# Designing a minibinder against arsenate-mycothiol transferase ArsC1

The target is arsenate-mycothiol transferase ArsC1 from Mycobacteriales.

Target sequence: MSTPSVLFVCVKNGGKSQMAAGLMRAAAGDTVTVHSAGIKPGTAVNALSAESLLEVGVDITSETPKPVDPQLVRDVDVVVTLGREAHVDEVPGTTFENWDTDEPSERGIDGIERMRLVRDDIAARVADLAIRLTRQHQEIR

Starting binder: RKAIARLMIRIIDEALERYAGKSPRVADHVRSLRQIREVVERALEEPPSEKLFRFLVSQLARRVRMLEAQ

Backbone model:
């Protein structure tokens, strides 16, 4: 009946959550309503994150970091936190997932190479979630 | 779309045979390729929307190109 919805959350809403949102829009923006937010929002989208997504045809350069809206947390079907440091108080009726995304800097990989690996980890997770949300929506009917 | 998804699995498995375990340099890209393989396997069970399927195809193509560039 209703369009499934997801809120991606990281700390600053300039990197991982913006990348996840952009990739989900590319993968399933016609069937999933997509939001993103930060626990402690920064001032701008991360430049390497934006660069890495442009490489795959996804443009997040006009996005602006924004705080978590408690009403939105209650209203979406799923909240996804990316990384271990983004915490959102759980509420009844909303599904919560945490994606402990790859951190290539732990093995000495930095810069755009690091961001490409992070992007690709998120892209696979986004595609999997899009499949699950679409199938869950059909089954609940 | 199932025929294309089966072709995608064959392409992935050939790339894994060629590159897996070859050096630390490719290990992260191999891991990324295995990750997308799991998602494509779900597409074999019940094909997703055309938009999502095209997204998966582009994700596979990019990962193979990254491996070949190493």
């Amino acid at each position: 009946m209703s369009t499934p919805s997801v809120l991606f959350v990281c700390v600053k809403n300039g990197g991982k959550s913006q990348m996840a949102a952009g990739l989900m829009r590319a993968a399933a923006g016609d069937t999933v309503t997509v939001h993103s937010a930060g626990i402690k929002p920064g001032t701008a989208v991360n430049a390497l994150s934006a660069e890495s997504l442009l490489e795959v045809g996804v443009d997040i350069t006009s996005e602006t970091p924004k705080p978590v809206d408690p009403q939105l947390v209650r209203d979406v079907d799923v909240v996804v936190t990316l990384g271990r440091e983004a915490h959102v108080d759980e509420v009844p009726g909303t599904t919560f997932e945490n994606w402990d995304t790859d951190e290539p800097s732990e093995r000495g990989i930095d810069g755009i190479e690091r961001m490409r690996l992070v992007r690709d980890d998120i892209a696979a997770r986004v595609a999997d979630l899009a499949i699950r949300l679409t199938r869950q929506h059909q089954e609940i009917r | 779309r199932k025929a294309i998804a089966r072709l995608m699995i064959r392409i992935i498995d050939e790339a894994l045979e060629r590159y897996a375990g070859k050096s630390p340099r490719v290990a992260d890209h191999v891991r990324s390729l295995r990750q997308i393989r799991e998602v494509v396997e779900r597409a074999l069970e019940e094909p997703p929307s055309e938009k999502l399927f095209r997204f998966l195809v582009s994700q596979l193509a990019r990962r193979v190109r990254m491996l070949e560039a190493q």

All structures and changes in binding described here are computed, not measured.

## Contacts along helices 2 and 3

The starting binder is our first template, the design to which mutations are added and compared. We begin with K51L, F55D and M66F. Binder K51 rests on target A26 and A27, F55 covers target L23, A26, A27 and A127, and M66 has no steady partner. Predicted binding is far worse than the template's, and no reliable pose emerges. Placing a carboxylate against a nonpolar patch is a plausible cause.

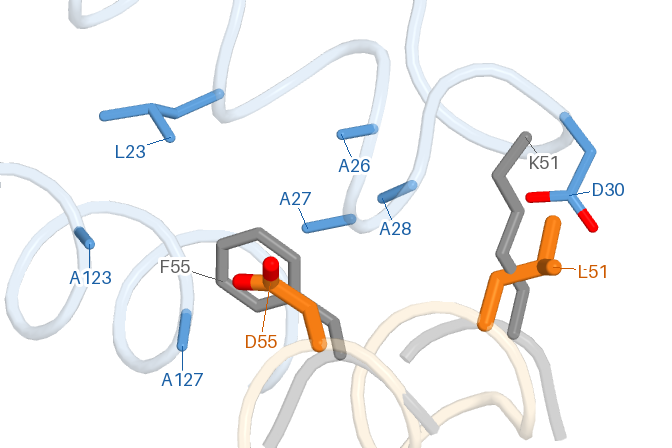
F55D and K51L, overlaid on the template pose near target L23, A26, A27 and A127, with old side chains gray, new ones orange and target residues blue. Here and below, any dashes link polar atoms that lie close in one sampled model; the description keeps to bonds found in a majority of the models.

The next design combines E38P, R42K and R62M. Binder E38 has no steady contact, R42 pairs with target D128, and R62 touches target V56 and the E55 backbone while lying near positive R119. Engagement with the target likely intensifies, and this design becomes the template. K42 keeps the salt bridge and adds packing on target I131, though it nears R132. M62 stays on target V56 without a charge, perhaps easing repulsion, while P38 makes no steady contact. Elsewhere, binder K51 reaches target D30, and binder E45 loses its salt bridge to target R135.

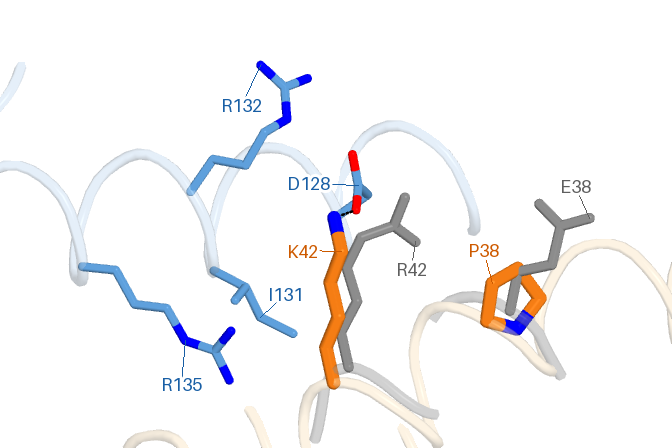
R42K and E38P, with target D128, I131, R132 and R135.

Now consider H29R, E46T and L56M. Binder H29 grazes target E113 and L117, L56 grazes A127, and E46 holds target R135 through a salt bridge and a backbone hydrogen bond. With these mutations we expect looser binding, so the template stays. R29 packs on target L117 and M56 on I131, but T46 hardly reaches R135. The lost charge pair probably outweighs the added packing.

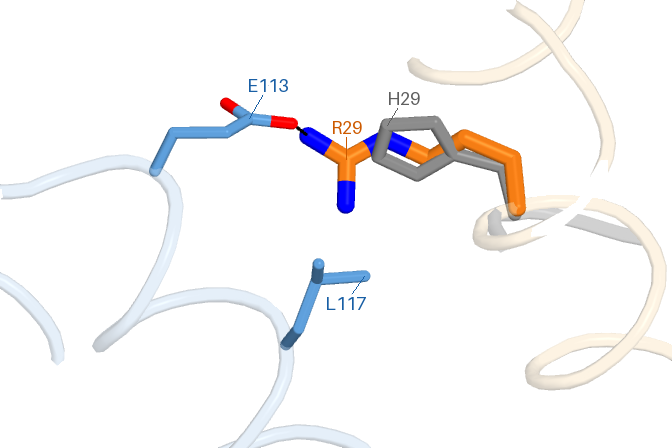
H29R beside target E113 and L117.

In the I36L, Q59V and M62W design, the original I36 lies on target A124, Q59 brushes D120 and A123, and M62 meets V56. Modelled binding is worse than the template's. L36 and W62 keep the same partners and V59 settles on target A123, but binder K42 leaves target I131 and binder K51 leaves target D30. The new shapes may shift the helices enough to cost these outer contacts.

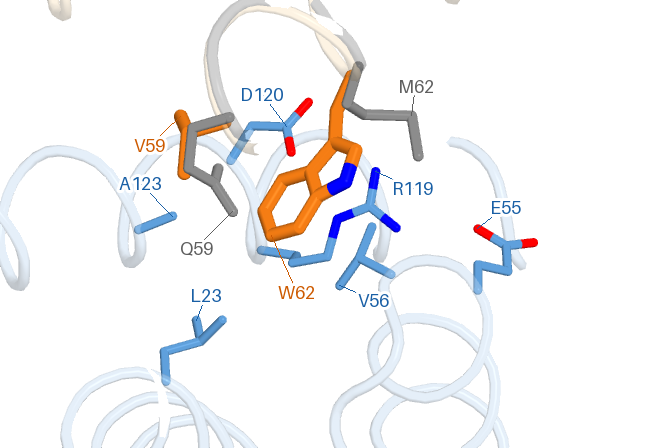
M62W and Q59V near target V56, R119, D120 and A123.

## The nonpolar patch around target A27 and A127

E45M, K51Y and L52F come next. Binder E45 only skims target R135, and K51 lies along A26, A27 and D30. L52 sits on target A27, A130 and I131, with a backbone hydrogen bond to A27. Engagement likely fades sharply, and the binder finds no dependable placement. Two adjacent aromatic rings may be too bulky here.

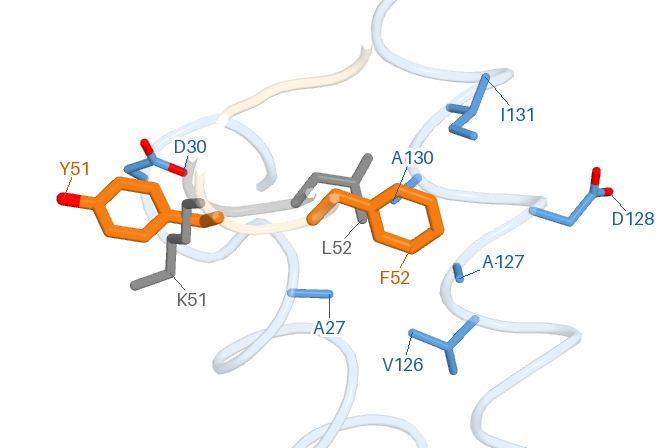
L52F and K51Y, overlaid on the template pose near target A27, D30, A130 and I131.

Another design carries Q35L, V39L, F55L and L56A. Binder Q35 hydrogen-bonds to target D121, V39 lies on A127 and D128, F55 covers the nonpolar patch, and L56 brushes A127. The prediction is much looser binding, with no clear pose. Leucine cannot make the glutamine's hydrogen bond or match a ring's broad face, and either loss could matter.

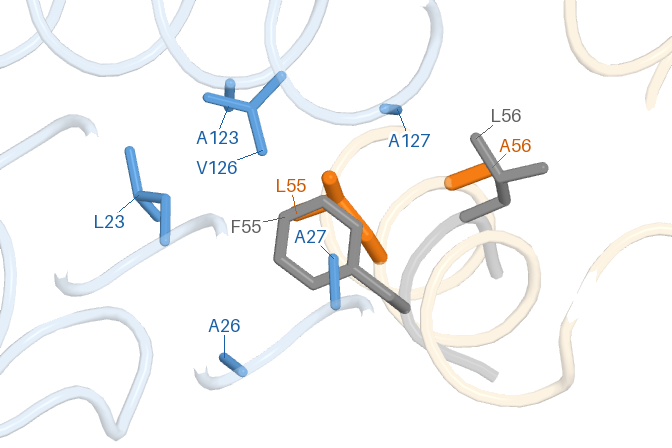
F55L and L56A, overlaid on the template pose near target L23, A27 and A127.

F55L appears again, now with D28E and I36A. Besides the ring on the patch, these replace binder D28, which pairs with target R107 and packs on L117, and binder I36, which covers target A124. Computed binding falls far below the template's, and the pose is uncertain. Target alanines offer little side chain of their own, so shrinking the binder residues opposite them probably leaves gaps.

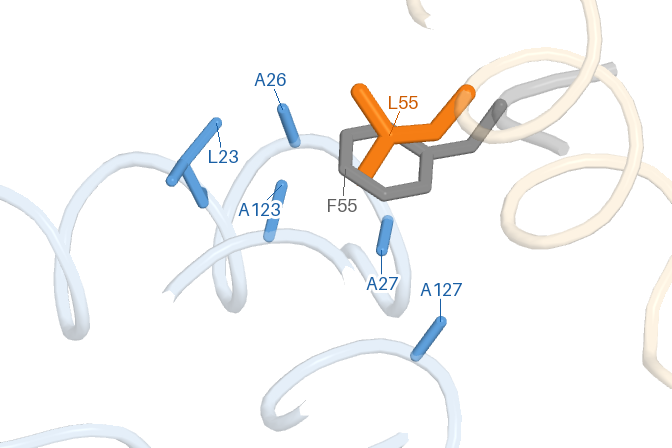
F55L facing target L23, A26, A27 and A127.

R31K, E46K and F55W alter the patch ring and two salt bridges, binder R31 to target D102 and binder E46 to target R135. Engagement likely weakens greatly, with no convincing pose. Tryptophan may overfill the site, but E46K also puts a positive charge opposite an arginine, so the ring cannot be blamed alone.

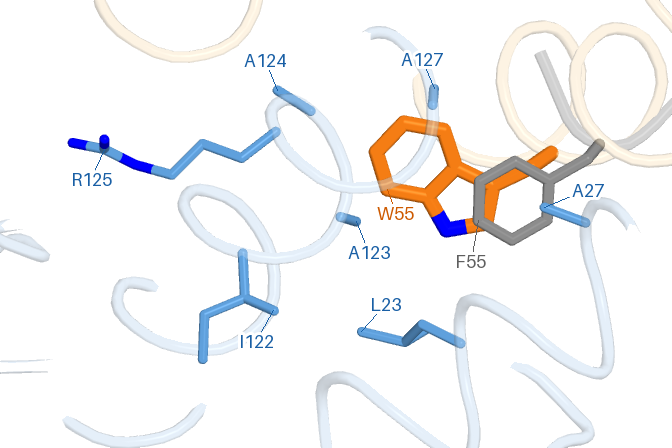
F55W, overlaid on the template pose near target L23, A27, A123 and A127.

## The rim and the polar contacts

The next mutations are H29Y, Q35S, S49N and K51P. Binder H29 skims target E113 and L117, Q35 bonds to D121, S49 has no steady partner, and K51 lies over A26, A27 and D30. We expect looser binding. Y29 gains a hydrogen bond to target E113, and some packing appears elsewhere, but S35 no longer reaches D121 and P51 scarcely meets the alanines. Binder K42 and E46 also lose their backbone hydrogen bonds to target R135. These losses seem to dominate.

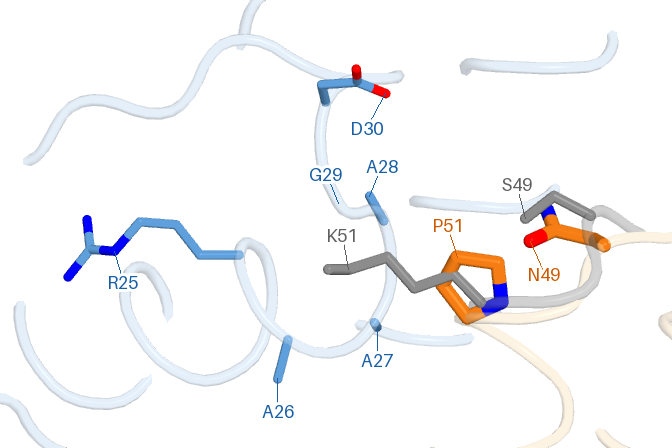
K51P and S49N near target A26, A27 and D30.

Consider R25W, D28A, K51M and F55D. Binder R25 has no regular partner, D28 pairs with target R107, and K51 and F55 share target A26 and A27. Predicted binding is far poorer than the template's, and no pose can be trusted. The design removes a charge pair and again puts aspartate on the nonpolar patch, both likely penalties.

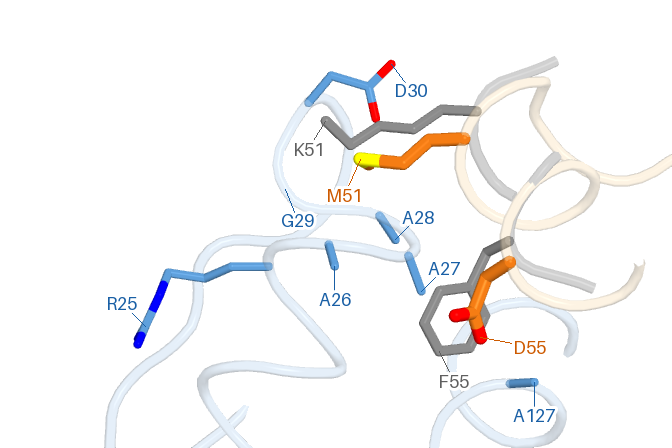
F55D and K51M, overlaid on the template pose near target A26, A27, D30 and A127.

R25K, Q35E, L52A and M66A follow. Binder R25 makes no steady contact and M66 grazes target R116, whereas Q35 bonds to D121 and L52 spans A27, A130 and I131. Engagement likely drops steeply, leaving the pose unresolved. Glutamate would face a negative aspartate, and alanine would give up most of the leucine's packing.

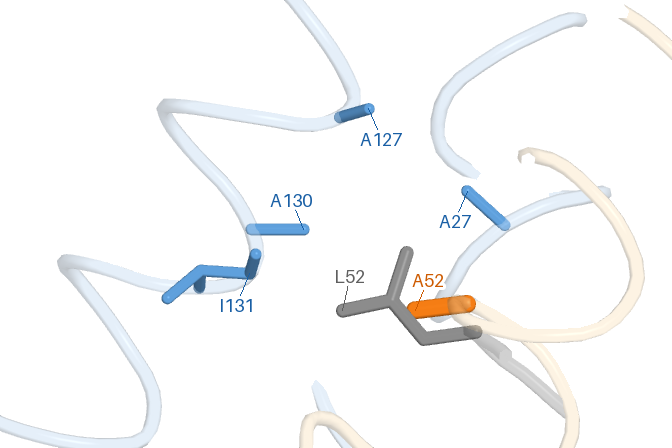
L52A, overlaid on the template pose near target A27, A127, A130 and I131.

Next are R31N, K51A, M62N and R63Y. Binder R31 pairs with target D102, K51 lies on A26, A27 and D30, and M62 touches V56. R63 packs on target D120 and hydrogen-bonds to its backbone. The model gives much looser binding. N31 has no steady partner and A51 only brushes target A27, although N62 adds hydrogen bonds to target R119 and D120 and Y63 keeps the D120 contacts. The new bonds apparently cannot repay the lost salt bridge, packing and positive charge.

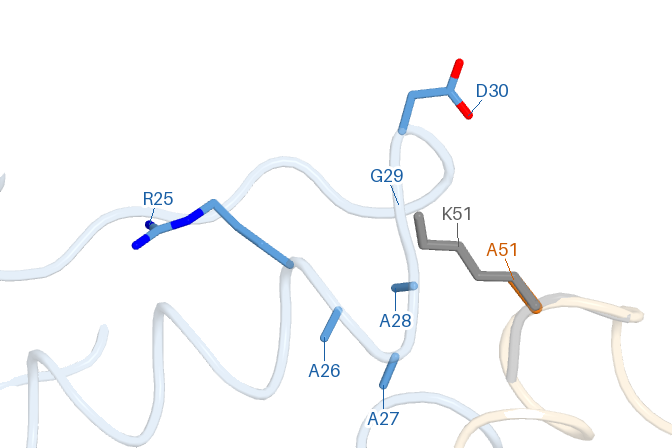
K51A beside target A26, A27 and D30.

E45P, E46P and K51L change the region where helix 2 turns into helix 3. Binder E45 skims target R135, E46 forms a salt bridge with it, and K51 covers A26, A27 and D30. Binding is predicted to be far worse than the template's, without a settled pose. Consecutive prolines may distort the turn while also removing the charges facing target R135.

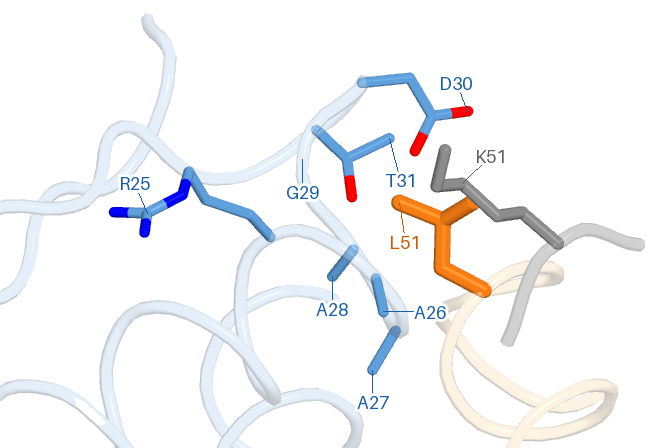
K51L, overlaid on the template pose near target A26, A27 and D30.

The R25S, R31P, E45Q and R63F design replaces the unpartnered binder R25, the lightly engaged E45, and the arginines contacting target D102 and D120, respectively. Engagement likely fades markedly. None of the new residues holds a steady contact, and minor packing gains elsewhere come with losses at binder Q35 and K51. Removing both interface arginines probably matters, and proline may also disturb helix 2.

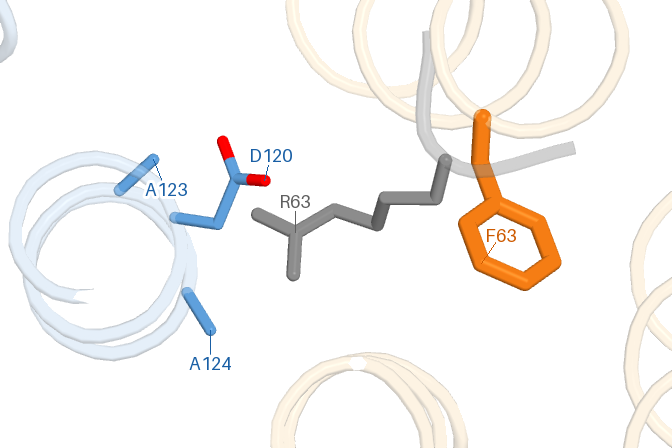
R63F near target D120, A123 and A124.

## The surface from target L23 to D120

Now take H29P, V39Y, F55Y and R63K. Binder H29 grazes target E113 and L117, V39 sits on A127 and D128, F55 covers the patch, and R63 meets D120. We expect far looser binding. The binder adopts a different pose, with Y39 on target V56 and G57, Y55 bonded to the L23 backbone, and K63 paired with D30. Tyrosine may simply not fit where valine sat, forcing a poorer arrangement.

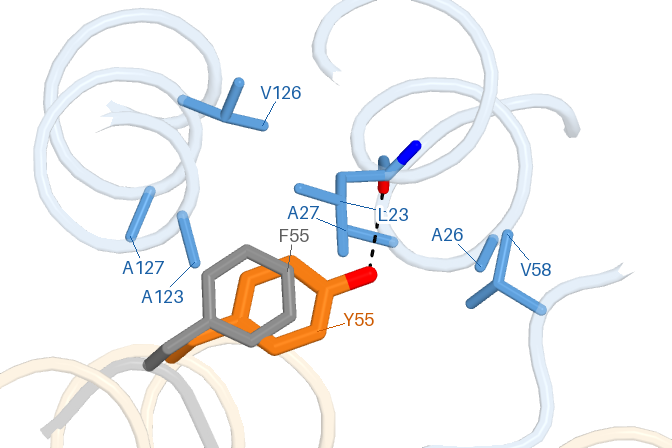
F55Y near target L23, A27 and A123, with the old binder laid onto the new pose.

Q35N, E45L and F55V affect the binder's hydrogen bond to target D121, its glancing contact with R135, and its cover over the patch. Modelled binding is much worse than the template's, and no firm pose results. Asparagine may be too short to reach target D121, and valine too small to span L23 and A127.

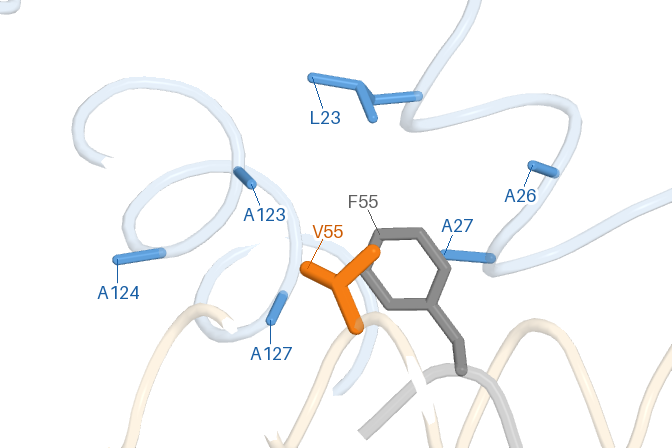
F55V facing target L23, A26, A27 and A127.

In the D28H, K51S, F55Y and R63Y design, the original D28 pairs with target R107, K51 and F55 share A26 and A27, and R63 contacts D120. Engagement likely declines severely, with no credible placement. Tyrosine's hydroxyl may suit the patch poorly, though the simultaneous loss of three charged side chains obscures its role.

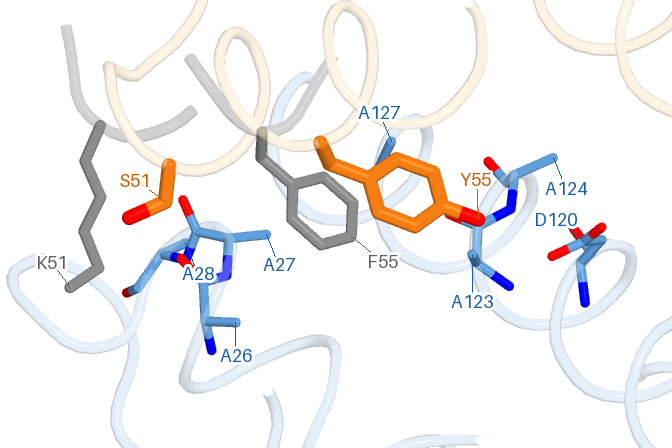
F55Y and K51S, overlaid on the template pose near target A26, A27, D120 and A127.

Another design introduces I4E, V26Y, S49N and M66R. Binder I4, V26 and S49 have no steady target contacts, and M66 just brushes target R116. We expect tighter binding, and this design becomes the template. R66 packs on target R116 and forms a salt bridge with D120, despite nearby R119. N49 grazes target T31, while E4 and Y26 make no steady contact. Binder D28 loses packing on target R107, K51 leaves target D30, and L52 loses its backbone bond to target A27. The new salt bridge is the likeliest benefit, although no variant isolates it.

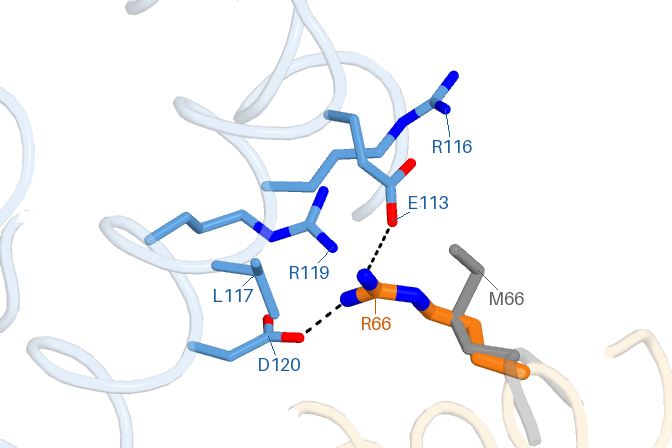
M66R with target R116, R119 and D120.

## What this target asks of a binder

The best design carries I4E, V26Y, E38P, R42K, S49N, R62M and M66R. It has a confidently modelled interface and is predicted to bind far better than the starting binder.

Final binder: RKAEARLMIRIIDEALERYAGKSPRYADHVRSLRQIRPVVEKALEEPPNEKLFRFLVSQLAMRVRRLEAQ

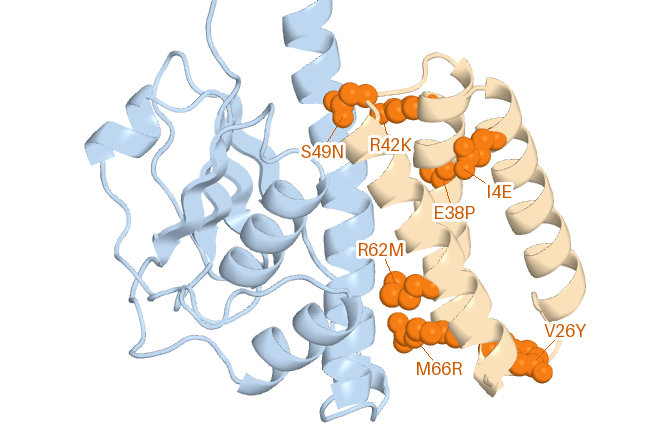
The final complex, with the target pale blue, the binder pale orange and side chains that differ from the start as orange spheres.

The predictions favor a closely fitted nonpolar centre. Binder F55 covers target L23, A26, A27 and A127, and binder L52 spans target A27, A130 and I131. Binder I36 and V39 rest on target A124 and A127, and the long chain of binder K51 lies across target A26 and A27. Every design that replaces F55, L52 or K51 scores worse in the predictions, although always with other mutations present.

Around this centre, the predictions favor complementary polar groups: binder D28 and E46 opposite target R107 and R135, and binder R31, K42 and R66 opposite target D102, D128 and D120. They also favor glutamine at binder position 35 to reach target D121, and arginine at 63 against target D120.

They disfavor charge on the nonpolar patch, resizing the side chains that cover it, and proline in place of a contacting residue. Above all, they favor adding contacts at the edge while keeping the centre and its surrounding salt bridges intact.